# Fitting an antibody to an acid-edged hydrophobic patch on an Hpt domain

The site on this Hpt domain-containing protein from Planctomycetota posed a mixed chemical problem. Its helices presented leucine, methionine and aromatic side chains beside a flat stretch of glycine and alanine, with a largely acidic border. An antibody Fv had to cover the nonpolar surface while leaving the nearby carboxylates either paired or solvated.

Target sequence: MPVPPNTPGPQSQQSPIVSEFASDPDMAELVALFVQEMPARLASLKASWQSQELSEVQRLAHQIKGASGGYGFSQVGSAAAALEKSLIALSEGSSRSSTDELRSKFDELISLCQRVRT

Starting Fv: VH: QVQLVQSGAEVKKPGASVKVSCKASGYISPKDIINWVRQATGQGLEWMGGMVPFMEPAGYAQKFQGRVTMTTNTAISTAYMELSSLRSEDTAVYYCVRAYHYSSGGKGSSYLDPWGQGTLVTVSS VL: QSVLTQPPSASGTPGQRVTISCSGSSSNIGRYHVSWYQQLPGTAPKLLIYSNNKRPSGVPDRFSGSKSGTSASLAIGGLQSEDEADYYCAARDGPSPLTQVFGGGTRLTVL

This is the structural model for those sequences.
Amino acid sequence: MPVPPNTPGPQSQQSPIVSEFASDPDMAELVALFVQEMPARLASLKASWQSQELSEVQRLAHQIKGASGGYGFSQVGSAAAALEKSLIALSEGSSRSSTDELRSKFDELISLCQRVRT
Amino acid sequence: QVQLVQSGAEVKKPGASVKVSCKASGYISPKDIINWVRQATGQGLEWMGGMVPFMEPAGYAQKFQGRVTMTTNTAISTAYMELSSLRSEDTAVYYCVRAYHYSSGGKGSSYLDPWGQGTLVTVSS
Amino acid sequence: QSVLTQPPSASGTPGQRVTISCSGSSSNIGRYHVSWYQQLPGTAPKLLIYSNNKRPSGVPDRFSGSKSGTSASLAIGGLQSEDEADYYCAARDGPSPLTQVFGGGTRLTVL
């Protein structure tokens, strides 16, 4: 059987992101749980964004930040933290025209989450 | 040495909810699954559910599905178990416990250590 | 009904050897490691045996565990009065690493 070609992730995200714990057999199943849950997290995040439910986007970003950091996806965790921080600032009345910055952070987080693999 | 310290005893009426906290004093690693186990007086241990400390989804025992919610606040190293629609049969000591996850022969297993001191929840009218 | 089956009671006299069985299935003990817990009256359970047959620090070597097929056994040699307690086996059940099952417990009496 021929080996499938090494194909990058979705068209806009080329390389997969794997866990810092990828070679730790004790972590393998827990990392797999995190990766398995990511499509549902992405769907919730996108739906809340489309509905402009920014408090829900903040809650979901907070969860992704904690989980990503814990399971060795620090780049994803950093993107989630950046989005969460901006949403907290907006909710506290520091709201200037930061809508484009929020969208950019949201898009970055989505892009990184789509690349997460075991 | 990790120690798990739980919130104090609760007395509740049927239909109410209870939220028990479990604070870890020490390092909890991503391999540490927080479990909740209860024990009615004179009865055995009953697994209620477990959750990975940095993820929201938990695995709940089917018996409690729909009535139990397990959450964490990682900033203060605290896990919570909330049980709703309480009945007298829910009177029990509720334990939080760390399940240490490890791999052997390509299969993951765990053992339960340490245990919290237990929280007595009494449901009576 | 507990998923893992233990005898509800066991007894022995000081100095004797007692065994406590734990019967499961291919979805738990047949696939995953067994652990054992001692619960003294009025206290939380304490880890006694992990990884089928390993003792944590502080557990006397007169406690030993074994596993064969879908069954496990806890043996207590040189029985002492302070061994009077409830004993529980536990294991992962099924494909989720989150799911644990317990035996129904065995009340050990030291005569």
């Amino acid at each position: 059987m021929p080996v499938p070609p090494n194909t990058p992730g979705p068209q806009s995200q080329q390389s997969p992101i794997v866990s810092e714990f990828a070679s730790d057999p004790d972590m393998a199943e827990l990392v797999a749980l995190f990766v398995q849950e990511m499509p549902a997290r992405l769907a919730s995040l996108k739906a809340s964004w489309q509905s402009q439910e920014l408090s829900e986007v903040q809650r979901l970003a907070h969860q992704i930040k904690g989980a990503s950091g814990g399971y060795g996806f620090s780049q994803v965790g950093s993107a989630a933290a950046a989005l969460e921080k901006s949403l907290i600032a907006l909710s506290e009345g520091s709201s200037r025209s930061s809508t484009d910055e929020l969208r950019s952070k949201f898009d970055e987080l989505i892009s990184l989450c789509q690349r997460v693999r075991t | 040495q990790v120690q798990l310290v739980q919130s104090g005893a609760e007395v509740k009426k049927p239909g109410a909810s209870v939220k028990v906290s479990c604070k870890a004093s020490g390092y909890i690693s991503p391999k540490d699954i927080i479990n909740w186990v209860r024990q009615a007086t004179g009865q055995g241990l009953e697994w209620m559910g477990g959750m990975v400390p940095f993820m929201e989804p938990a695995g709940y025992a089917q018996k409690f599905q729909g009535r139990v919610t397990m959450t964490t606040n990682t900033a203060i190293s605290t896990a919570y178990m909330e049980l709703s629609s309480l009945r007298s049969e829910d009177t029990a000591v509720y334990y939080c416990v760390r399940a240490y996850h490890y791999s052997s022969g390509g299969k993951g297993s765990s053992y339960l250590d340490p245990w919290g001191q237990g929280t007595l929840v009494t449901v009576s009218s | 009904q507990s998923v893992l089956t233990q005898p509800p009671s066991a007894s022995g006299t000081p100095g004797q050897r007692v065994t406590i069985s734990c019967s499961g299935s291919s979805s738990n003990i047949g696939r995953y490691h067994v652990s054992w817990y001692q619960q003294l009256p009025g206290t939380a359970p304490k880890l006694l045996i992990y990884s089928n047959n390993k003792r944590p620090s502080g557990v006397p070597d007169r406690f030993s565990g074994s596993k064969s097929g879908t069954s496990a056994s806890l043996a207590i040699g040189g029985l002492q009065s302070e061994d009077e307690a409830d004993y529980y086996c536990a294991a992962r059940d099924g494909p989720s690493p989150l799911t644990q099952v317990f035996g129904g417990g065995t009340r050990l009496t030291v005569l």

Structures and outcomes were computed rather than measured, with each effect judged by comparing predicted interfaces. Residues were numbered sequentially along each chain, not by an antibody scheme.

In the starting model, heavy-chain Pro30 and Met55 lay against target Tyr71, with Met55 also reaching target Leu33 and Phe34. Salt bridges joined heavy-chain Lys31 to target Asp26 and light-chain Arg92 to target Glu29. Each design was built from, and compared with, the best so far, called the template.

## Design 1: heavy-chain Tyr102Phe

Heavy-chain Tyr102Phe, in CDR-H3, left predicted affinity about the same and was not retained. Either ring only grazed target Asp26, so the hydroxyl appeared to contribute little.

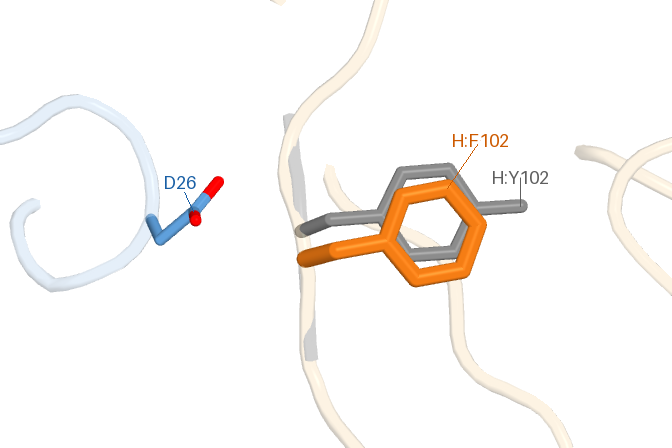
Heavy-chain Tyr102Phe near target Asp26, with the old side chain gray, the new one orange and the target blue. These views use one predicted model apiece and draw its polar contacts as dashes; the text counts only contacts that most of the models share.

## Design 2: heavy-chain Gly108Arg

With heavy-chain Gly108Arg in CDR-H3, the design ranked lower and was set aside. Arginine rested against target Glu29, which glycine had only brushed, but formed no salt bridge. Meanwhile, packing was lost between heavy-chain Glu56 and target Gln63, and between light-chain Pro97 and target Leu33. Accommodating the long side chain may have cost more than its contact returned.

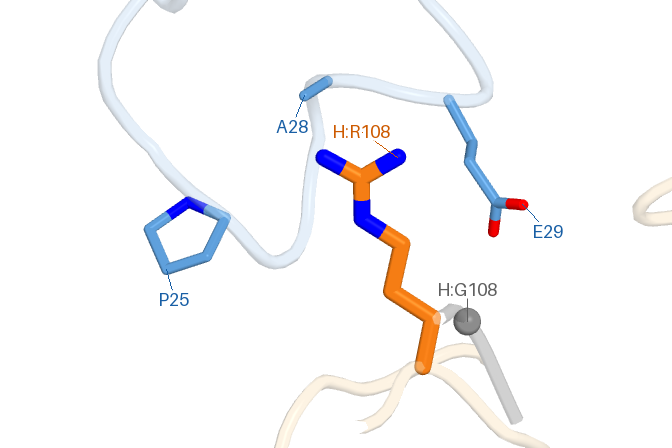
Heavy-chain Gly108Arg with target Pro25, Ala28 and Glu29.

## Design 3: heavy-chain Pro57Val

Heavy-chain Pro57Val, in CDR-H2, was predicted to bind far better and became the template. Valine lay against target Glu37 just as proline had, but nearby heavy-chain Met55 gained a backbone hydrogen bond with target Arg41. Proline restricts the backbone, so its removal plausibly let the loop settle differently. The gain came despite lost packing of heavy-chain Val52, heavy-chain Phe54 and light-chain Pro97 against target Tyr71, Gly66 and Leu33, respectively.

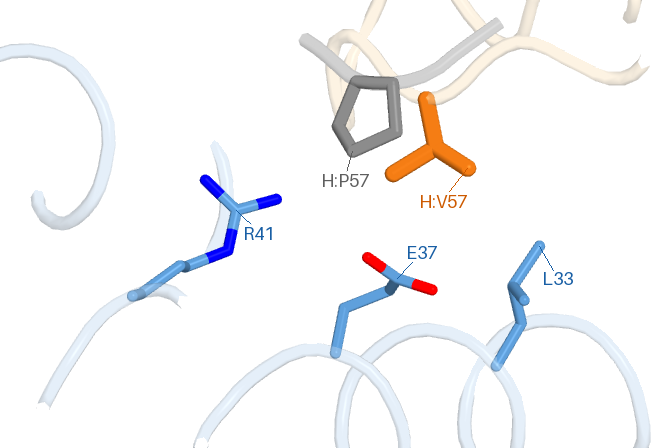
Heavy-chain Pro57Val with target Leu33, Glu37 and Arg41.

## Design 4: heavy-chain Val52Ile and Val57Pro

Combining heavy-chain Val52Ile with the reversion Val57Pro made the modelled interaction far weaker, and neither CDR-H2 mutation was kept. Isoleucine met target Tyr71 more fully than valine had, but the restored proline scarcely reached target Glu37, and the hydrogen bond between heavy-chain Met55 and target Arg41 disappeared. This fitted the idea that proline constrained the loop unfavorably, although isoleucine's share could not be separated.

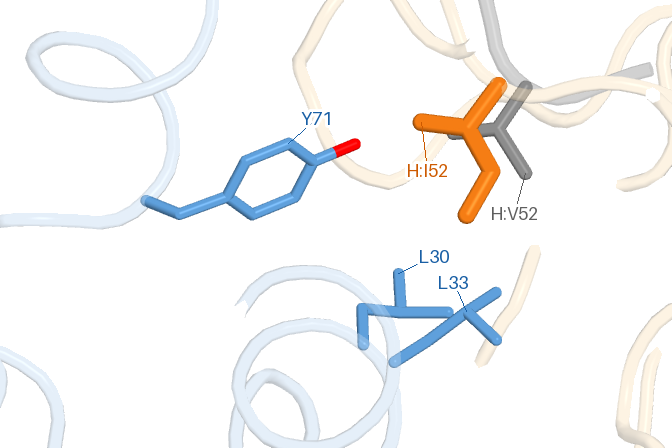
Heavy-chain Val52Ile with target Leu30, Leu33 and Tyr71.

## Design 5: heavy-chain Lys31Val and Met55Trp

Heavy-chain Lys31Val in CDR-H1 and Met55Trp in CDR-H2 together underperformed by a wide margin in silico, so the template stood. Position 31 gave up its salt bridge to target Asp26 and its contact with Met27, moving to target Gly70 and Tyr71. Tryptophan kept target Phe34 and the Arg41 hydrogen bond, but left Leu33 and Tyr71 for a patch including Glu37, Met38, Gln63 and Ala67.

The antibody shifted, and heavy-chain Pro30 lost its hold on target Tyr71. The missing charge, the bulky indole or both could have been responsible.

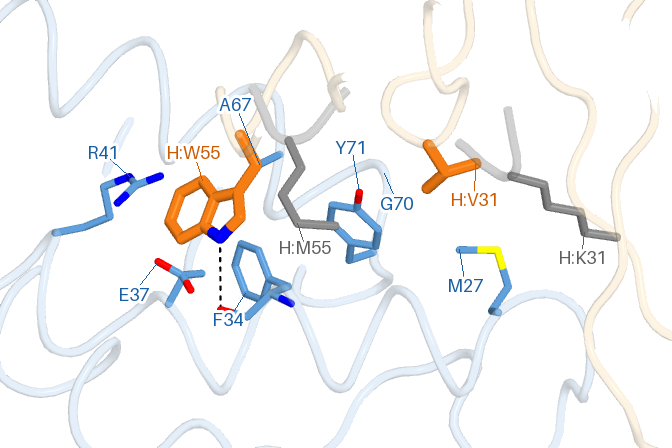
Heavy-chain Met55Trp and Lys31Val with target Met27, Phe34, Glu37, Arg41, Ala67, Gly70 and Tyr71.

## Design 6: heavy-chain Ser109Asn and light-chain His33Tyr

The ranking hardly moved with heavy-chain Ser109Asn in CDR-H3 and light-chain His33Tyr in CDR-L1, and both were dropped. Neither position engaged the target consistently, before or after. Added packing elsewhere, including light-chain Leu98 against target Leu33, brought no evident benefit.

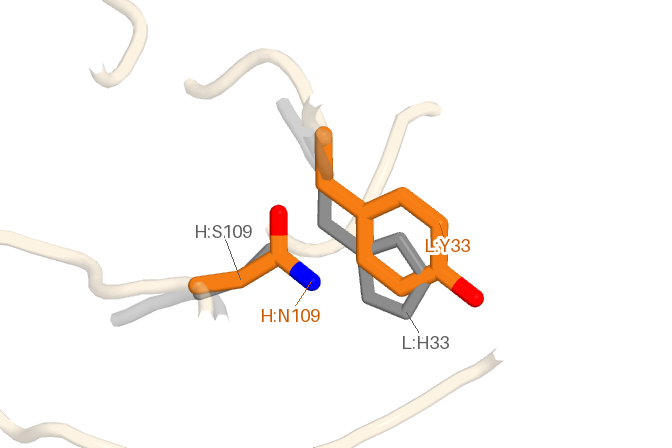
Heavy-chain Ser109Asn and light-chain His33Tyr, with no target residue near enough to draw.

## Design 7: heavy-chain Val52Gly

Predicted affinity was lower for heavy-chain Val52Gly, which was rejected. Valine had only skimmed target Leu33 and Tyr71, and glycine made no lasting contact. However, heavy-chain Met55 lost target Phe34 and the Arg41 hydrogen bond while picking up Leu30. Valine probably helped to hold CDR-H2 in shape, a role poorly suited to flexible glycine.

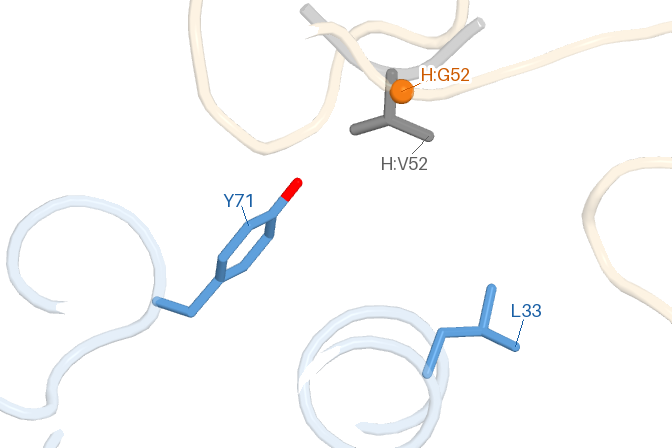
Heavy-chain Val52Gly with target Leu33 and Tyr71.

## Design 8: heavy-chain Lys31Glu and Ser103Asp

Heavy-chain Lys31Glu in CDR-H1 plus Ser103Asp in CDR-H3 was predicted to bind far worse and was discarded. Both original residues had engaged target Asp26, through a salt bridge and a backbone hydrogen bond respectively. The antibody now docked differently, with heavy-chain Glu31 at target Gly70 and Tyr71 and heavy-chain Asp103 without a stable partner. Repulsion from the acidic border was a likely cause, though neither mutation was tested alone.

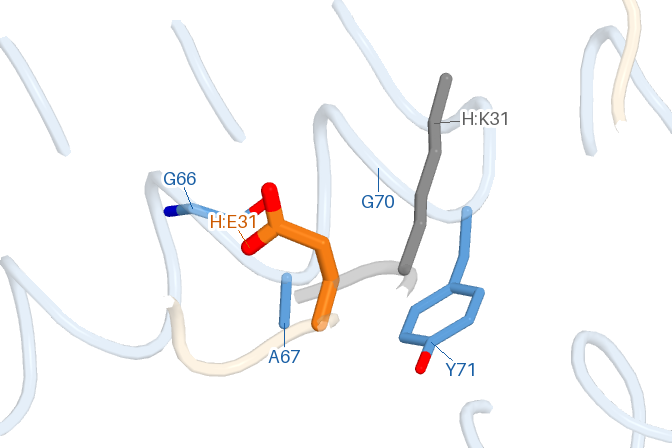
Heavy-chain Lys31Glu with target Gly66, Ala67, Gly70 and Tyr71, the old binder overlaid on the new pose.

## Design 9: heavy-chain Ser103Pro

The modelled interaction weakened with heavy-chain Ser103Pro, so serine stayed. Serine had touched target Pro25 and made a backbone hydrogen bond with Asp26, whereas proline merely leaned against Asp26. Proline has neither a hydroxyl nor an amide hydrogen to donate, which probably made it a poor partner for this target loop.

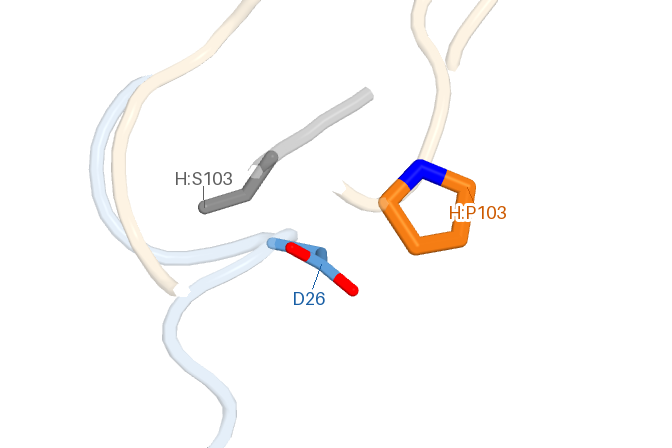
Heavy-chain Ser103Pro with target Asp26, the old binder overlaid on the new pose.

## Design 10: light-chain Arg92Ile and Pro97His

Light-chain Arg92Ile and Pro97His, both in CDR-L3, underperformed in silico and were not adopted. Isoleucine made no persistent contact where arginine had formed a salt bridge with target Glu29. Histidine replaced proline's glancing contacts with packing and a hydrogen bond to that same glutamate. The new bond may have been a poor substitute for the charge pair, but the mutations' effects were not separated.

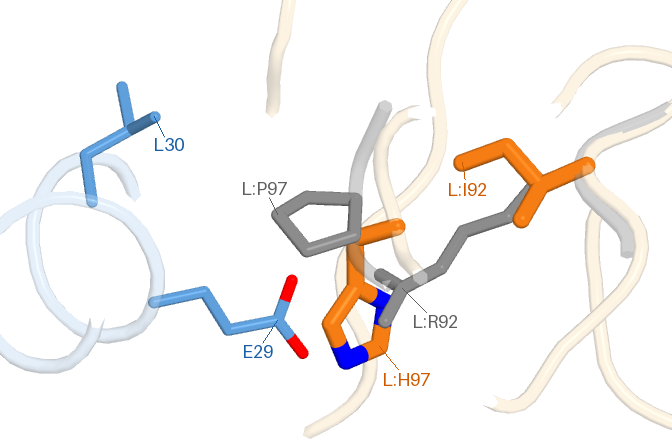
Light-chain Pro97His and Arg92Ile with target Glu29 and Leu30.

## Design 11: light-chain Gln100Phe

Light-chain Gln100Phe, in CDR-L3, ranked level with the template and did not replace it. Neither side chain held a contact with the target, and new packing of light-chain Leu98 against target Leu33 made no apparent difference.

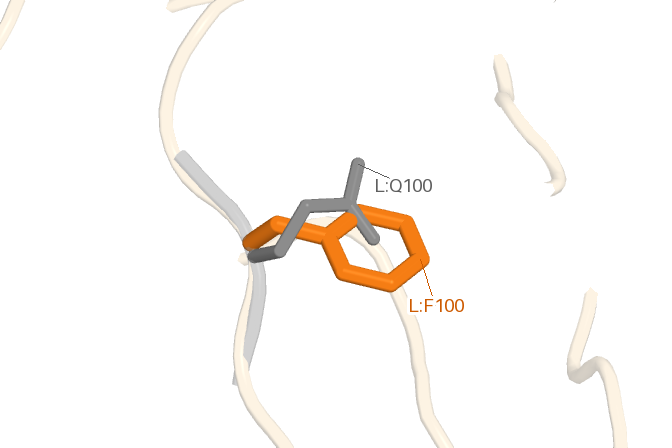
Light-chain Gln100Phe, with no target residue near enough to draw.

## Design 12: heavy-chain Phe54Leu

Heavy-chain Phe54Leu, in CDR-H2, was predicted to bind about as well as the template, which remained in place. Leucine preserved the contacts with target Gly70 and Tyr71 and added Gly66. This flat surface seemed to accept an aliphatic group as readily as a ring.

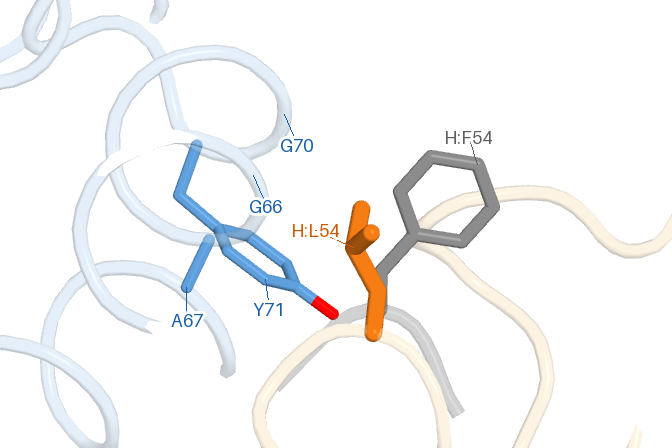
Heavy-chain Phe54Leu with target Gly66, Ala67, Gly70 and Tyr71.

## Design 13: heavy-chain Phe54Tyr and Gly108Ser

Pairing heavy-chain Phe54Tyr with Gly108Ser left the modelled interaction essentially unchanged, and neither was carried forward. Tyrosine covered target Gly70 and Tyr71 as phenylalanine had, while serine added a hydrogen bond to target Glu29. Such a bond may gain little when it replaces bonds to water.

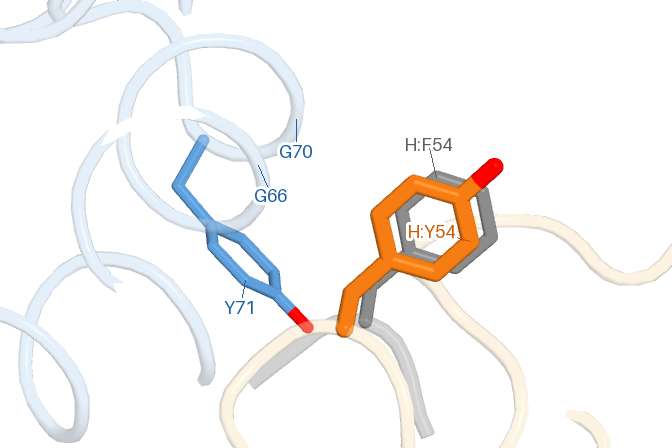
Heavy-chain Phe54Tyr with target Gly66, Gly70 and Tyr71.

## Design 14: heavy-chain His101Asn

No clear change in predicted affinity followed heavy-chain His101Asn in CDR-H3, so histidine was retained. Its ring had rested on target Leu30, whereas asparagine only brushed Asp26. That leucine contact therefore appeared dispensable.

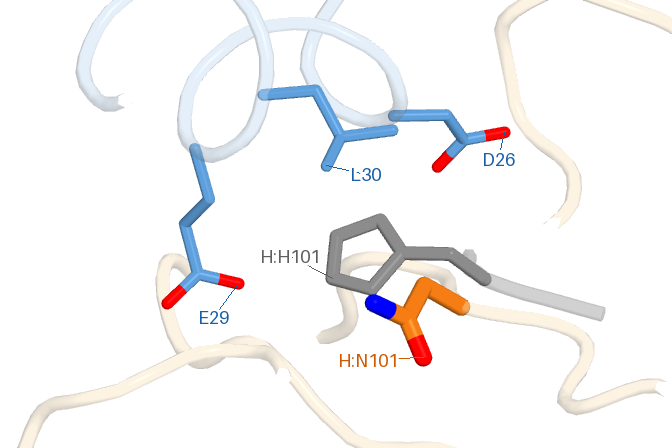
Heavy-chain His101Asn with target Asp26, Glu29 and Leu30.

## Design 15: heavy-chain Tyr102Phe and Ser109Asp

Heavy-chain Tyr102Phe and Ser109Asp, both in CDR-H3, outperformed the template in silico and were carried forward. Position 102 still grazed target Asp26, and position 109 still had no regular target partner. Heavy-chain Lys31 lost its packing against target Asp26 but kept the salt bridge.

These contacts did not explain the gain. Tyr102Phe alone had been neutral on an earlier template, which suggested a role for the aspartate or the combination, perhaps through loop conformation.

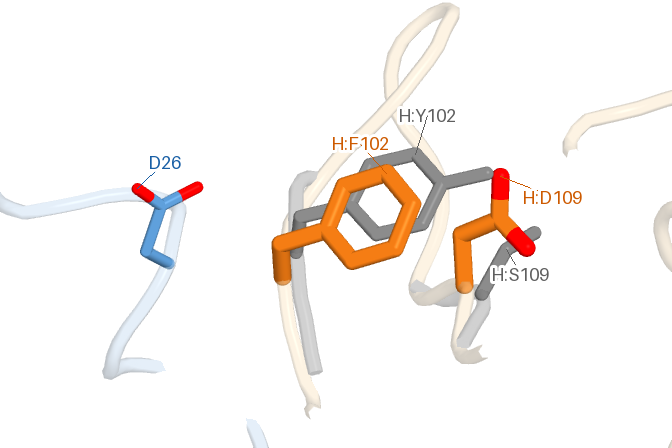
Heavy-chain Tyr102Phe and Ser109Asp with target Asp26.

## Design 16: heavy-chain Lys31Arg

Heavy-chain Lys31Arg, in CDR-H1, ranked about the same and was not taken up. Arginine kept the salt bridge to target Asp26 and the contact with Met27, and added packing against Asp26. Either long, positive side chain seemed adequate.

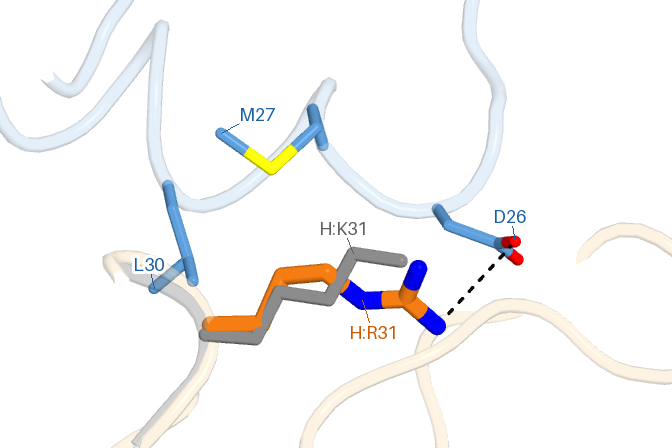
Heavy-chain Lys31Arg with target Asp26, Met27 and Leu30.

## Heavy-chain Pro57Val, Tyr102Phe and Ser109Asp together

Design 15, carrying these three mutations, was the best overall. It ranked far higher than the starting Fv, and its interface was predicted with confidence.

Final Fv: VH: QVQLVQSGAEVKKPGASVKVSCKASGYISPKDIINWVRQATGQGLEWMGGMVPFMEVAGYAQKFQGRVTMTTNTAISTAYMELSSLRSEDTAVYYCVRAYHFSSGGKGDSYLDPWGQGTLVTVSS VL: QSVLTQPPSASGTPGQRVTISCSGSSSNIGRYHVSWYQQLPGTAPKLLIYSNNKRPSGVPDRFSGSKSGTSASLAIGGLQSEDEADYYCAARDGPSPLTQVFGGGTRLTVL

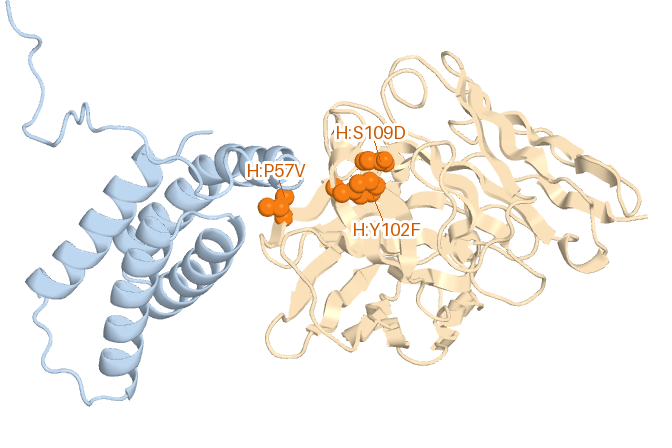
The whole final complex, with the target pale blue, the binder pale orange and side chains that differ from the start as orange spheres.

## What the predictions favored

The predictions favored moderately sized nonpolar side chains over target Leu33, Phe34 and Tyr71, supplied by heavy-chain Pro30, Phe54 and Met55 and light-chain Leu98. The clearest preference was for valine over proline at heavy-chain 57, accompanied by the backbone hydrogen bond between heavy-chain Met55 and target Arg41. Heavy-chain 54 tolerated leucine or tyrosine.

At the acidic border, they favored lysine or arginine at heavy-chain 31 and a hydrogen-bonding serine at heavy-chain 103 for target Asp26, with light-chain Arg92 facing target Glu29. Heavy-chain Phe102 and Asp109 helped as a pair without adding contacts.

The changes to avoid on the heavy chain were proline at 57 or 103, glycine at 52, arginine at 108, acids at both 31 and 103, and Val31 combined with Trp55. On the light chain, Ile92 with His97 was disfavored. Preserving the charge pairs and the apparent fit of the loops generally counted for more in these models than adding contacts.